Variants of an antibody Fv against a Bifidobacterium PH domain-containing protein

The starting design is an antibody Fv modelled against a PH domain-containing protein from Bifidobacterium, with VH lying mainly along a target helix and VL covering a neighbouring strand. All structures and binding outcomes here come from computed predictions of the interface, and none has been tested by experiment.

Target sequence: MAKRPQPAPDAIYTCDRFRNHAFGEVRLYRNRLETDITTTYLHRYKKTDVYQVSDLQGVTIKKRNVTWKRSALRSFTLPFKKAEDAQEFYNAVNSL

Starting design: VH: QVQLQESGPGLVKPSQTLSLTCSFSGFSLSNLAMGVGWIRQPSGKGLEWLAYIYGNDYIRYNPSLKSRLTISKDTSKNQVSLKITSVTAADTAVYFCARNFITSFAYWGQGTLVTVSS VL: DIQMTQSTSSLSASVGDRVTITCRASQRISNRVAWYQQKPGKAVKLLIYYASTLQSGVPSRFSGSGSGTDYTLTISSLQQEDFATYFCQQGNGLPYTFGQGTKLEIK

In silico complex, binder last:
């Protein structure tokens, strides 16, 4: 009968519509971003990566891609299926 | 703090172009993630989304009206404009501008009534 | 286009009542639902975004819930100032679309 294990701060944005099948749902919270990823070829191993909001600095958008850099040499891109989903993620990150 | 206000002509004759201006404060479209949208409400009827524009020039229109709509911004004046060509009585409505916010609209103007009549 | 249906166009209630307003989408909308309050002569007010997140400055008696195609706005203890028209809106796909509204009136 229990519907949820426990309440957590509600996500302010979620999306599961990406061009790359390795990406599952992303969930943006006030303090963090959670991204569900399938990481291995031989065994479909799923994990959740967590980025602190402080790591979402320098966020850029180009059409359906949202990219940020954690250092001069490391970047991460969310390959959204729809441009409007990318734009709304970009807006949501700026609201933090 | 965030405030938006619509201005428009009040009365427009059929077949003419309806021009609306949204003047806002408390935010700027120099922030490329900020956006402004237009929504209208005919008397006693529901709300209809018309268009939005973001500071990065991302623009979308309601497909049902796309051929008649033009949205534009003037970032230095904190203004967004909407034009609707070839108006008919069906375009009579209260017109609202609002700030976009996470697939919704967080702050709305008071609305401006536009009547299309001969 | 995604249709949003509010099955109740008018609802009568008394101060102190628990009120629930329901909105149904014609397809799954991934919790991209907002709820608005509209009073004559006033700017429209955002109450709830992303199905369940309370907008800043909105009293805690307002809450949102739901998933998939079915979403609700709940007012836990109705106050005099809550008599207004309430709209849902989907933000899952363009064009954004609104429910037809539910007018909440004094019983």
């Amino acid at each position: 009968m229990a519907k949820r294990p426990q309440p957590a701060p509600d996500a302010i944005y979620t999306c599961d519509r990406f061009r790359n099948h390795a990406f599952g749902e992303v969930r943006l919270y006030r303090n963090r971003l959670e991204t569900d990823i399938t990481t291995t070829y031989l065994h479909r191993y799923k994990k959740t990566d967590v980025y602190q909001v402080s790591d979402l600095q320098g966020v850029t958008i180009k059409k359906r891609n949202v990219t940020w850099k954690r250092s001069a040499l490391r970047s991460f891109t969310l390959p959204f299926k729809k441009a409007e989903d990318a734009q709304e993620f970009y807006n949501a990150v700026n609201s933090l | 703090q965030v405030q938006l206000q619509e201005s428009g002509p009040g009365l427009v004759k059929p077949s003419q172009t309806l021009s609306l201006t949204c003047s806002f404060s408390g935010f700027s479209l120099s922030n490329l993630a900020m956006g402004v949208g237009w929504i209208r409400q005919p008397s006693g009827k529901g709300l209809e989304w018309l268009a939005y524009i973001y500071g990065n020039d991302y623009i979308r229109y309601n497909p049902s009206l796309k051929s008649r709509l033009t949205i534009s911004k003037d970032t230095s004046k904190n203004q967004v404009s909407l034009k609707i060509t070839s108006v008919t009585a069906a375009d009579t409505a209260v017109y609202f501008c609002a700030r976009n916010f996470i697939t919704s609209f967080a702050y709305w103007g008071q609305g401006t009534l536009v009547t299309v009549s001969s | 286009d995604i249709q949003m249906t509010q099955s109740t166009s008018s609802l009568s209630a008394s101060v102190g009542d628990r009120v629930t307003i329901t909105c149904r989408a014609s397809q799954r909308i991934s919790n991209r639902v907002a709820w608005y309050q509209q009073k004559p002569g006033k700017a429209v007010k955002l109450l709830i975004y992303y199905a369940s997140t309370l907008q800043s400055g909105v009293p805690s008696r307002f809450s949102g819930s739901g998933s998939g195609t079915d979403y609700t706005l709940t007012i836990s203890s109705l106050q005099q100032e809550d008599f207004a028209t309430y709209f849902c809106q989907q933000g899952n796909g363009l064009p954004y679309t609104f429910g037809q509204g539910t007018k909440l009136e004094i019983k």

Numbering is sequential along each chain and follows no antibody scheme. Binder residues are marked VH or VL, and unmarked residues belong to the target.

Along the helix, VH Y58 rests against A83, E84 and Q87, VH Y54 against Q87 and N91, and VH A33 against Y90 and N94. Hydrogen bonds join VH N31 to N94, VH N56 to Q87 and VL Y96 to E88. VH I102 spans helix and strand by touching A92 and I12. VL Y50 covers I12, Y13 and T14, while VL R32 reaches Y13, T14 and D85.

The first variant, VL R32K + VL L94R, comes out ahead of the starting design in the prediction and becomes the baseline. In CDR-L3, the leucine has no stable target contact, whereas the arginine lies against E84 and forms a salt bridge with E88. VL K32 gives up the contacts with Y13, T14 and D85 in this model. Pairing a positive charge with the acidic helix plausibly drives the gain, although the mutations are not tested separately.

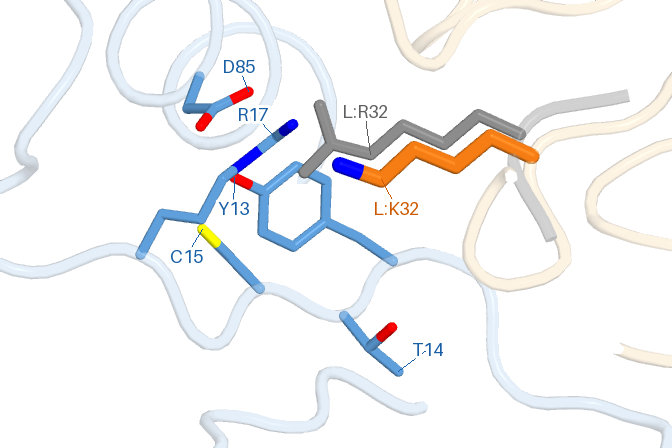
VL R32K is shown with the old side chain in gray, the new one in orange, and target Y13, T14, R17 and D85 in blue. Dashes in these pictures mark polar contacts in a single prediction; the text follows the consensus of the predictions, so the two can differ.

VH Y54L + VH Y58F is expected to reduce affinity sharply. In CDR-H2, the leucine keeps Q87 but no longer reaches N91. The phenylalanine retains the ring contacts but lacks the hydroxyl that bonds to the E84 backbone. Nearby, VH N31 and VH A33 lose their hydrogen bonds to the helix, suggesting that the disturbance spreads into CDR-H1.

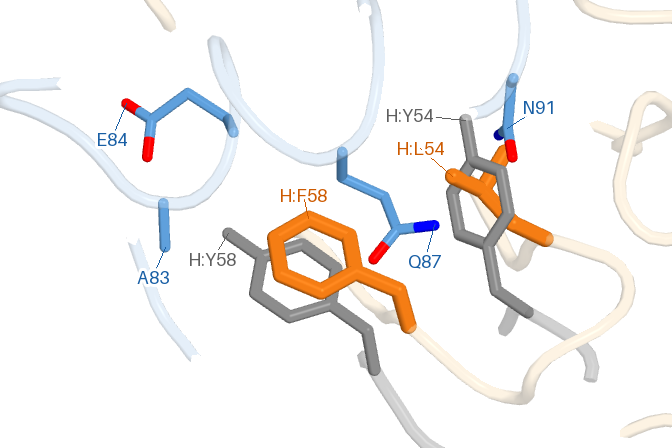
VH Y54L + VH Y58F is shown with target A83, E84, Q87 and N91.

VH L32I + VL Y50L falls far behind in the prediction, and the Fv cannot be placed reliably on the target. VH L32 only grazes Q87 and Y90, but VL Y50 covers the strand and hydrogen-bonds to the side chain and backbone of T14. Leucine has neither the ring nor the hydroxyl, a likely but unproven cause.

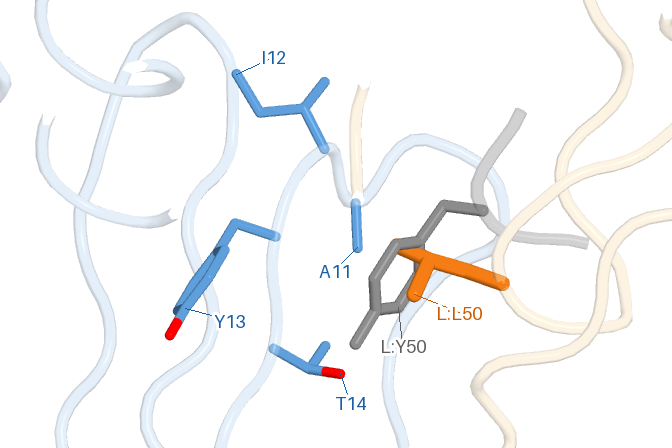
VL Y50L appears beside target A11, I12, Y13 and T14.

A large loss of affinity is expected from VH I102Q, which leaves the binding geometry uncertain. In the baseline, this CDR-H3 isoleucine nestles against I12, Y13 and A92 while its backbone bonds to N91. A polar amide probably suits that largely hydrophobic patch poorly.

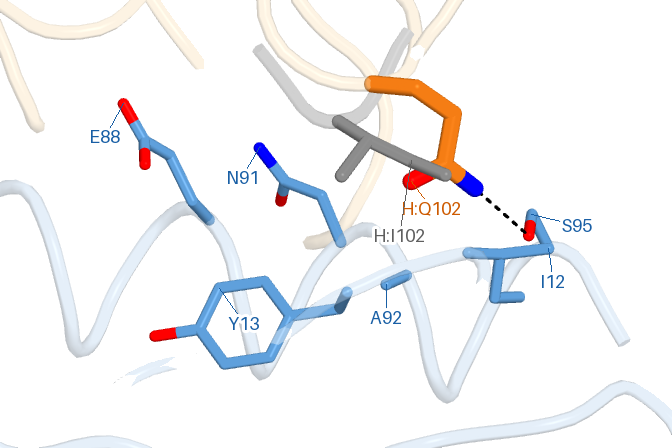
VH I102Q is drawn among target I12, Y13, N91 and A92.

The prediction puts VH N100G + VL Y50R far behind, with no dependable placement. VH N100 makes only slight contact with N91, though glycine could loosen CDR-H3. Arginine replaces the flat ring on the strand with a flexible, charged chain. Either mutation could be responsible.

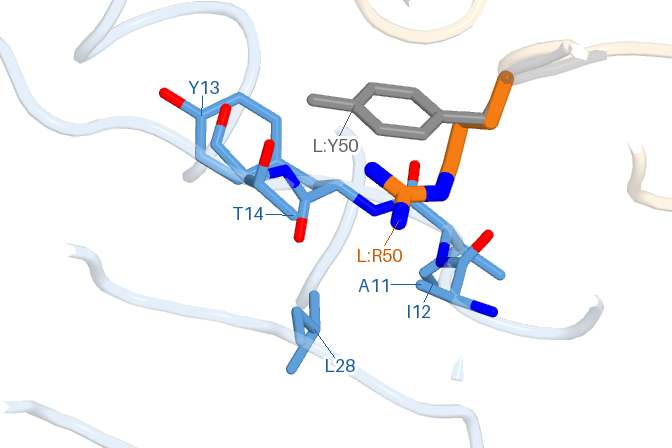
VL Y50R is overlaid on the baseline pose beside target I12, Y13, T14 and L28.

VH F101K + VL T53I is expected to reduce affinity. The isoleucine exchanges a hydrogen bond to the A11 backbone for nonpolar contact with I12, and the lysine keeps a faint contact with N91 but not S95. VH I102 also loses Y13 and VL Y49 loses I12, so the Fv may sit less snugly on the strand.

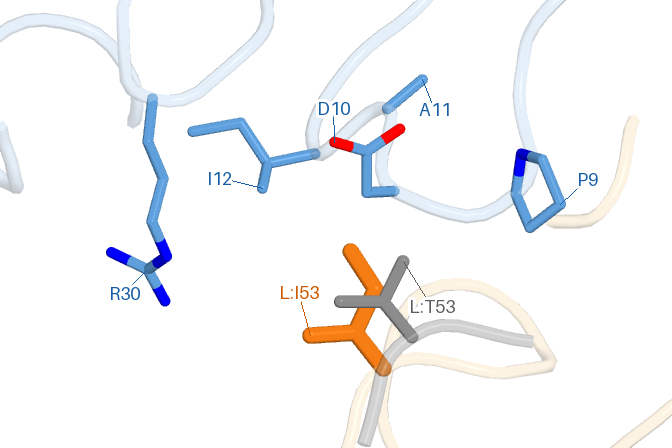
VL T53I is shown with target P9, D10, A11, I12 and R30.

VH R60H + VL R94S also comes out behind in the prediction. VH position 60 is marginal to the interface with either side chain. Serine, however, removes the salt bridge to E88, and VL Y96 loses its bond to that glutamate while VH Y54 gains one. This supports a role for the VL R94 charge pair.

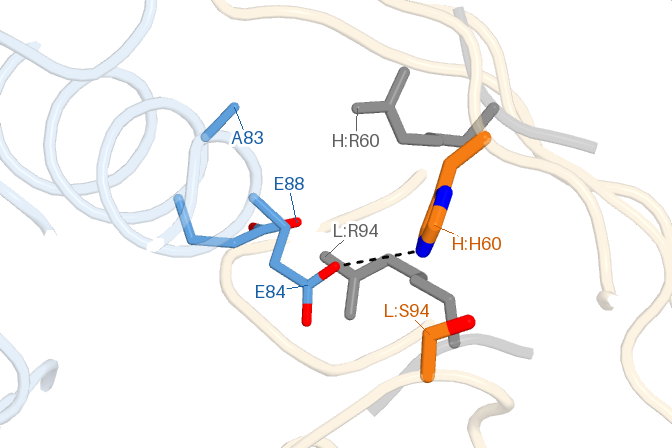
VH R60H + VL R94S appears with target A83, E84 and E88.

On its own, VH F101M is expected to reduce affinity greatly, and it yields no trustworthy complex. The phenylalanine merely brushes N91 and S95, so its target contacts do not explain the result. The ring may help shape CDR-H3 and position VH I102.

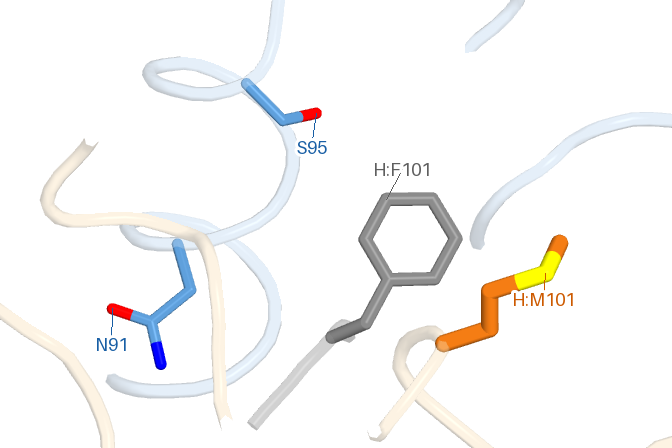
VH F101M is drawn beside target N91 and S95.

VH I102E + VL N92V lands far behind in the prediction, again without a reliable orientation. Glutamate brings a charge to the hydrophobic patch at I12 and A92, and valine cannot reproduce the asparagine's side-chain hydrogen bond to R17. Given the glutamine result, the mutation at VH position 102 may be enough to explain the loss.

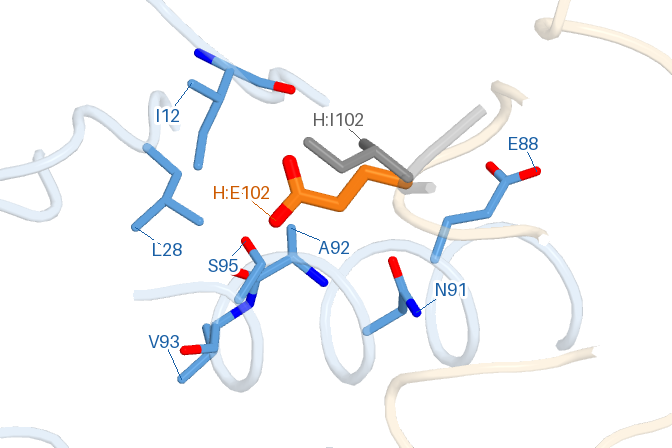
VH I102E is overlaid on the baseline pose among target I12, L28, E88 and A92.

Predicted affinity drops steeply with VH N31T + VL T53S, and the modelled arrangement is uncertain. The original residues hydrogen-bond to N94 and the A11 backbone, respectively. Both replacements are still polar, which suggests that reach and shape matter at one or both sites.

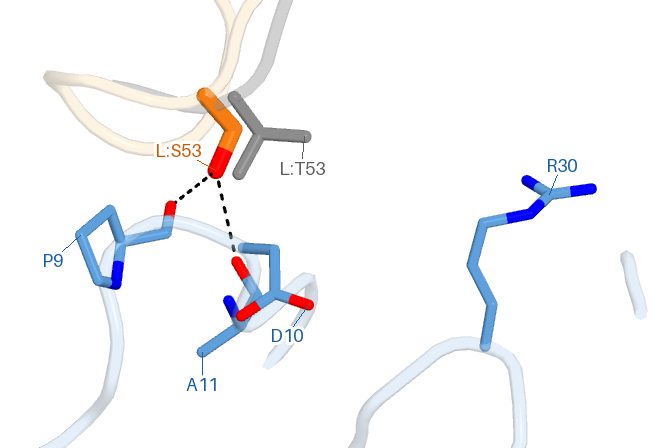
VL T53S is shown near target P9, D10, A11 and R30.

VL T53N is expected to enhance affinity and is carried into the baseline. Like threonine, asparagine at this CDR-L2 position bonds to the A11 backbone, so the contacts offer no clear explanation. Its amide may meet the target loop at a more favorable distance or angle.

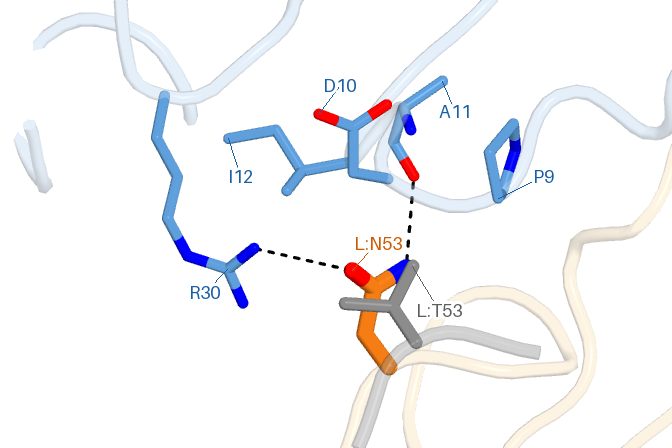
VL T53N is shown near target P9, D10, A11, I12 and R30.

Against this new baseline, VH N31T + VH L32I comes out far behind in the prediction and has no credible placement. Threonine may fall short of N94, which the asparagine bonds to, and adjacent beta-branched residues may strain CDR-H1. Both mutations have appeared in other unfavorable pairs, but neither is isolated.

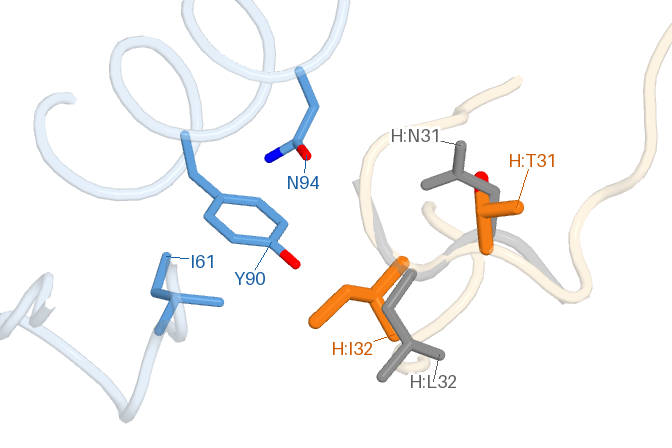
VH N31T + VH L32I appears with target I61, Y90 and N94.

For VH N56Q + VL K32Y, the expected reduction in affinity is large. The glutamine keeps the bond to Q87 and adds contact with I61. The tyrosine bonds to the T14 backbone but forfeits the D85 salt bridge that VL K32 makes in the current baseline. VL Y50 and VL S52 lose their bonds to the T14 and P9 backbones, possibly because the new ring displaces CDR-L2.

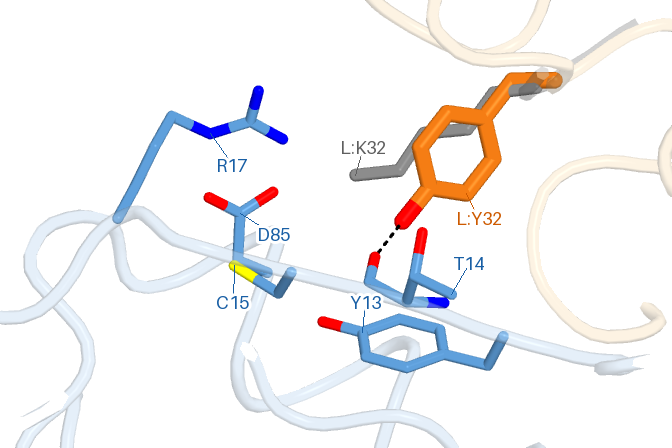
VL K32Y is drawn with target Y13, T14, R17 and D85.

VH Y54S + VL N53E trails far behind in the prediction, with its position on the target unresolved. Serine removes the ring that lies on Q87 and N91. Glutamate, unlike asparagine, has no side-chain donor to offer the A11 backbone and may be repelled by D10. The two effects cannot be separated.

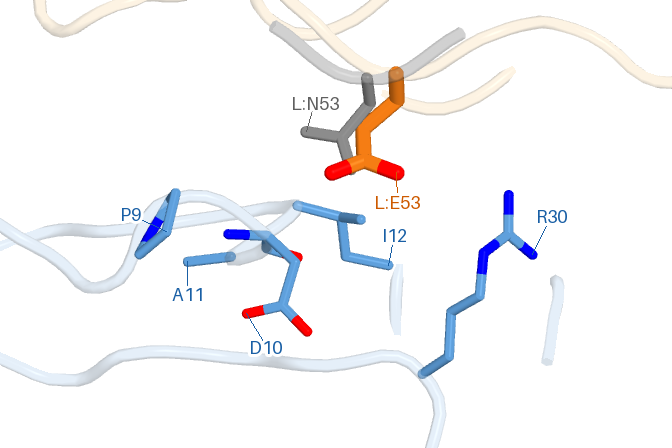
VL N53E appears near target P9, D10, A11 and R30.

VL N92Q comes out about level in the prediction and is not retained. The asparagine's hydrogen bond to R17 gives way to glancing contacts with R17 and E84, suggesting that this bond contributes little.

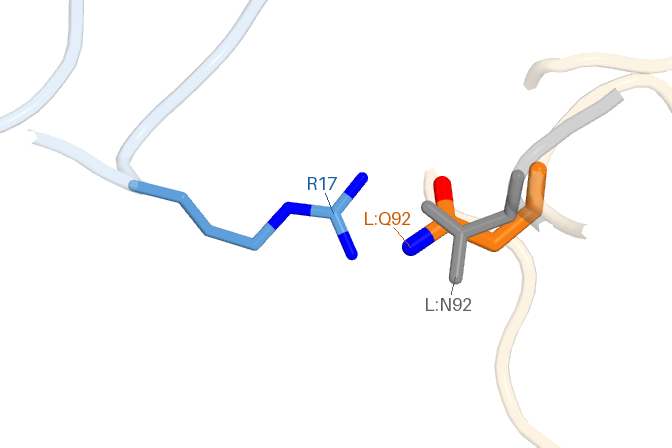
VL N92Q is shown beside target R17.

VH N56R + VH F101Q is expected to reduce affinity substantially. The arginine preserves the Q87 bond and reaches I61 and the K63 backbone, while the glutamine only skims N91. Other hydrogen bonds form with Q87 and E84, but VH Y54 loses contact with N91. The added contacts evidently do not offset the cost of the pair.

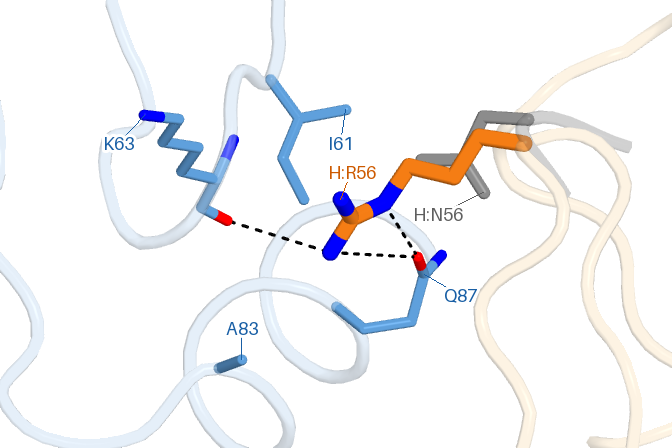
VH N56R is drawn with target I61, K63, A83 and Q87.

VH F101Q alone also falls far behind in the prediction, so it could account for the preceding result. Its own contacts change little, yet VH N31 loses N94 and VH I102 loses Y13. Together with the lysine and methionine variants, this points to an indirect, structural role for the phenylalanine.

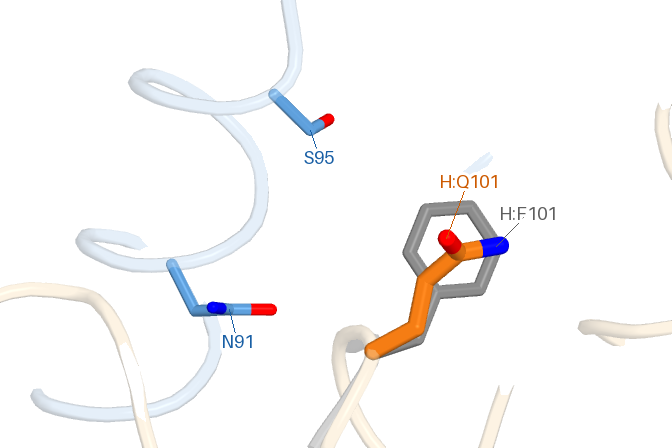
VH F101Q appears beside target N91 and S95.

VH Y58F + VL K32R comes out ahead in the prediction, and both mutations are kept. The phenylalanine stays against A83, E84 and Q87 without the bond to the E84 backbone, and VH R60 now settles against E84. The restored arginine bonds to the T14 backbone in place of the lysine's salt bridge with D85, and remains near the like-charged R17. Neither mutation can be credited alone, but the result makes VH Y54L the likelier cause of the earlier loss with VH Y54L + VH Y58F.

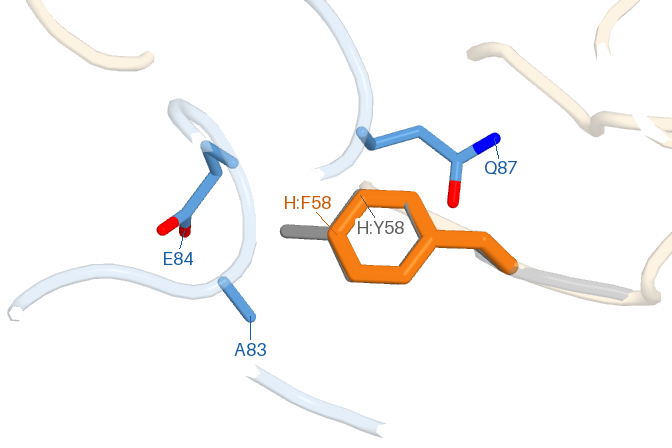
VH Y58F is shown with target A83, E84 and Q87.

This variant is the best of the series and comes out far ahead of the starting design in the prediction, with a confidently modelled interface. Its net mutations are VH Y58F + VL T53N + VL L94R.

Final design: VH: QVQLQESGPGLVKPSQTLSLTCSFSGFSLSNLAMGVGWIRQPSGKGLEWLAYIYGNDFIRYNPSLKSRLTISKDTSKNQVSLKITSVTAADTAVYFCARNFITSFAYWGQGTLVTVSS VL: DIQMTQSTSSLSASVGDRVTITCRASQRISNRVAWYQQKPGKAVKLLIYYASNLQSGVPSRFSGSGSGTDYTLTISSLQQEDFATYFCQQGNGRPYTFGQGTKLEIK

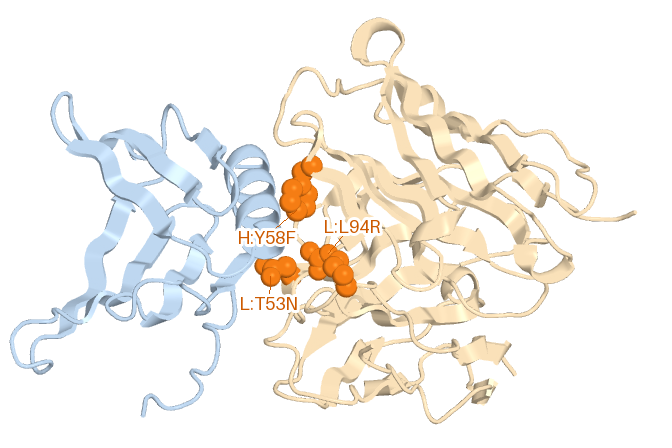
The final complex is shown with the target in pale blue, the binder in pale orange, and side chains that differ from the start as orange spheres.

The predictions favor a binder with a hydrophobic centre, where VH I102 meets I12, Y13 and A92, and with aromatic rings on either side. On the strand, VL Y50 supplies both a ring and hydrogen bonds to T14. On the helix, VH Y54 and VH F58 supply the rings, and the latter needs no hydroxyl. Arginine at VL position 94 complements E84 and E88, while asparagines at VL position 53 and VH position 31 suit the A11 backbone and N94.

The clearest things to avoid are a polar side chain at VH position 102 and a flexible substitute for VH F101, despite that residue's slight contact with the target. On the weaker evidence of paired mutations, the predictions also disfavor removing the ring at VL position 50 or VH position 54, beta-branching at VH positions 31 and 32, tyrosine at VL position 32, and an acidic residue at VL position 53.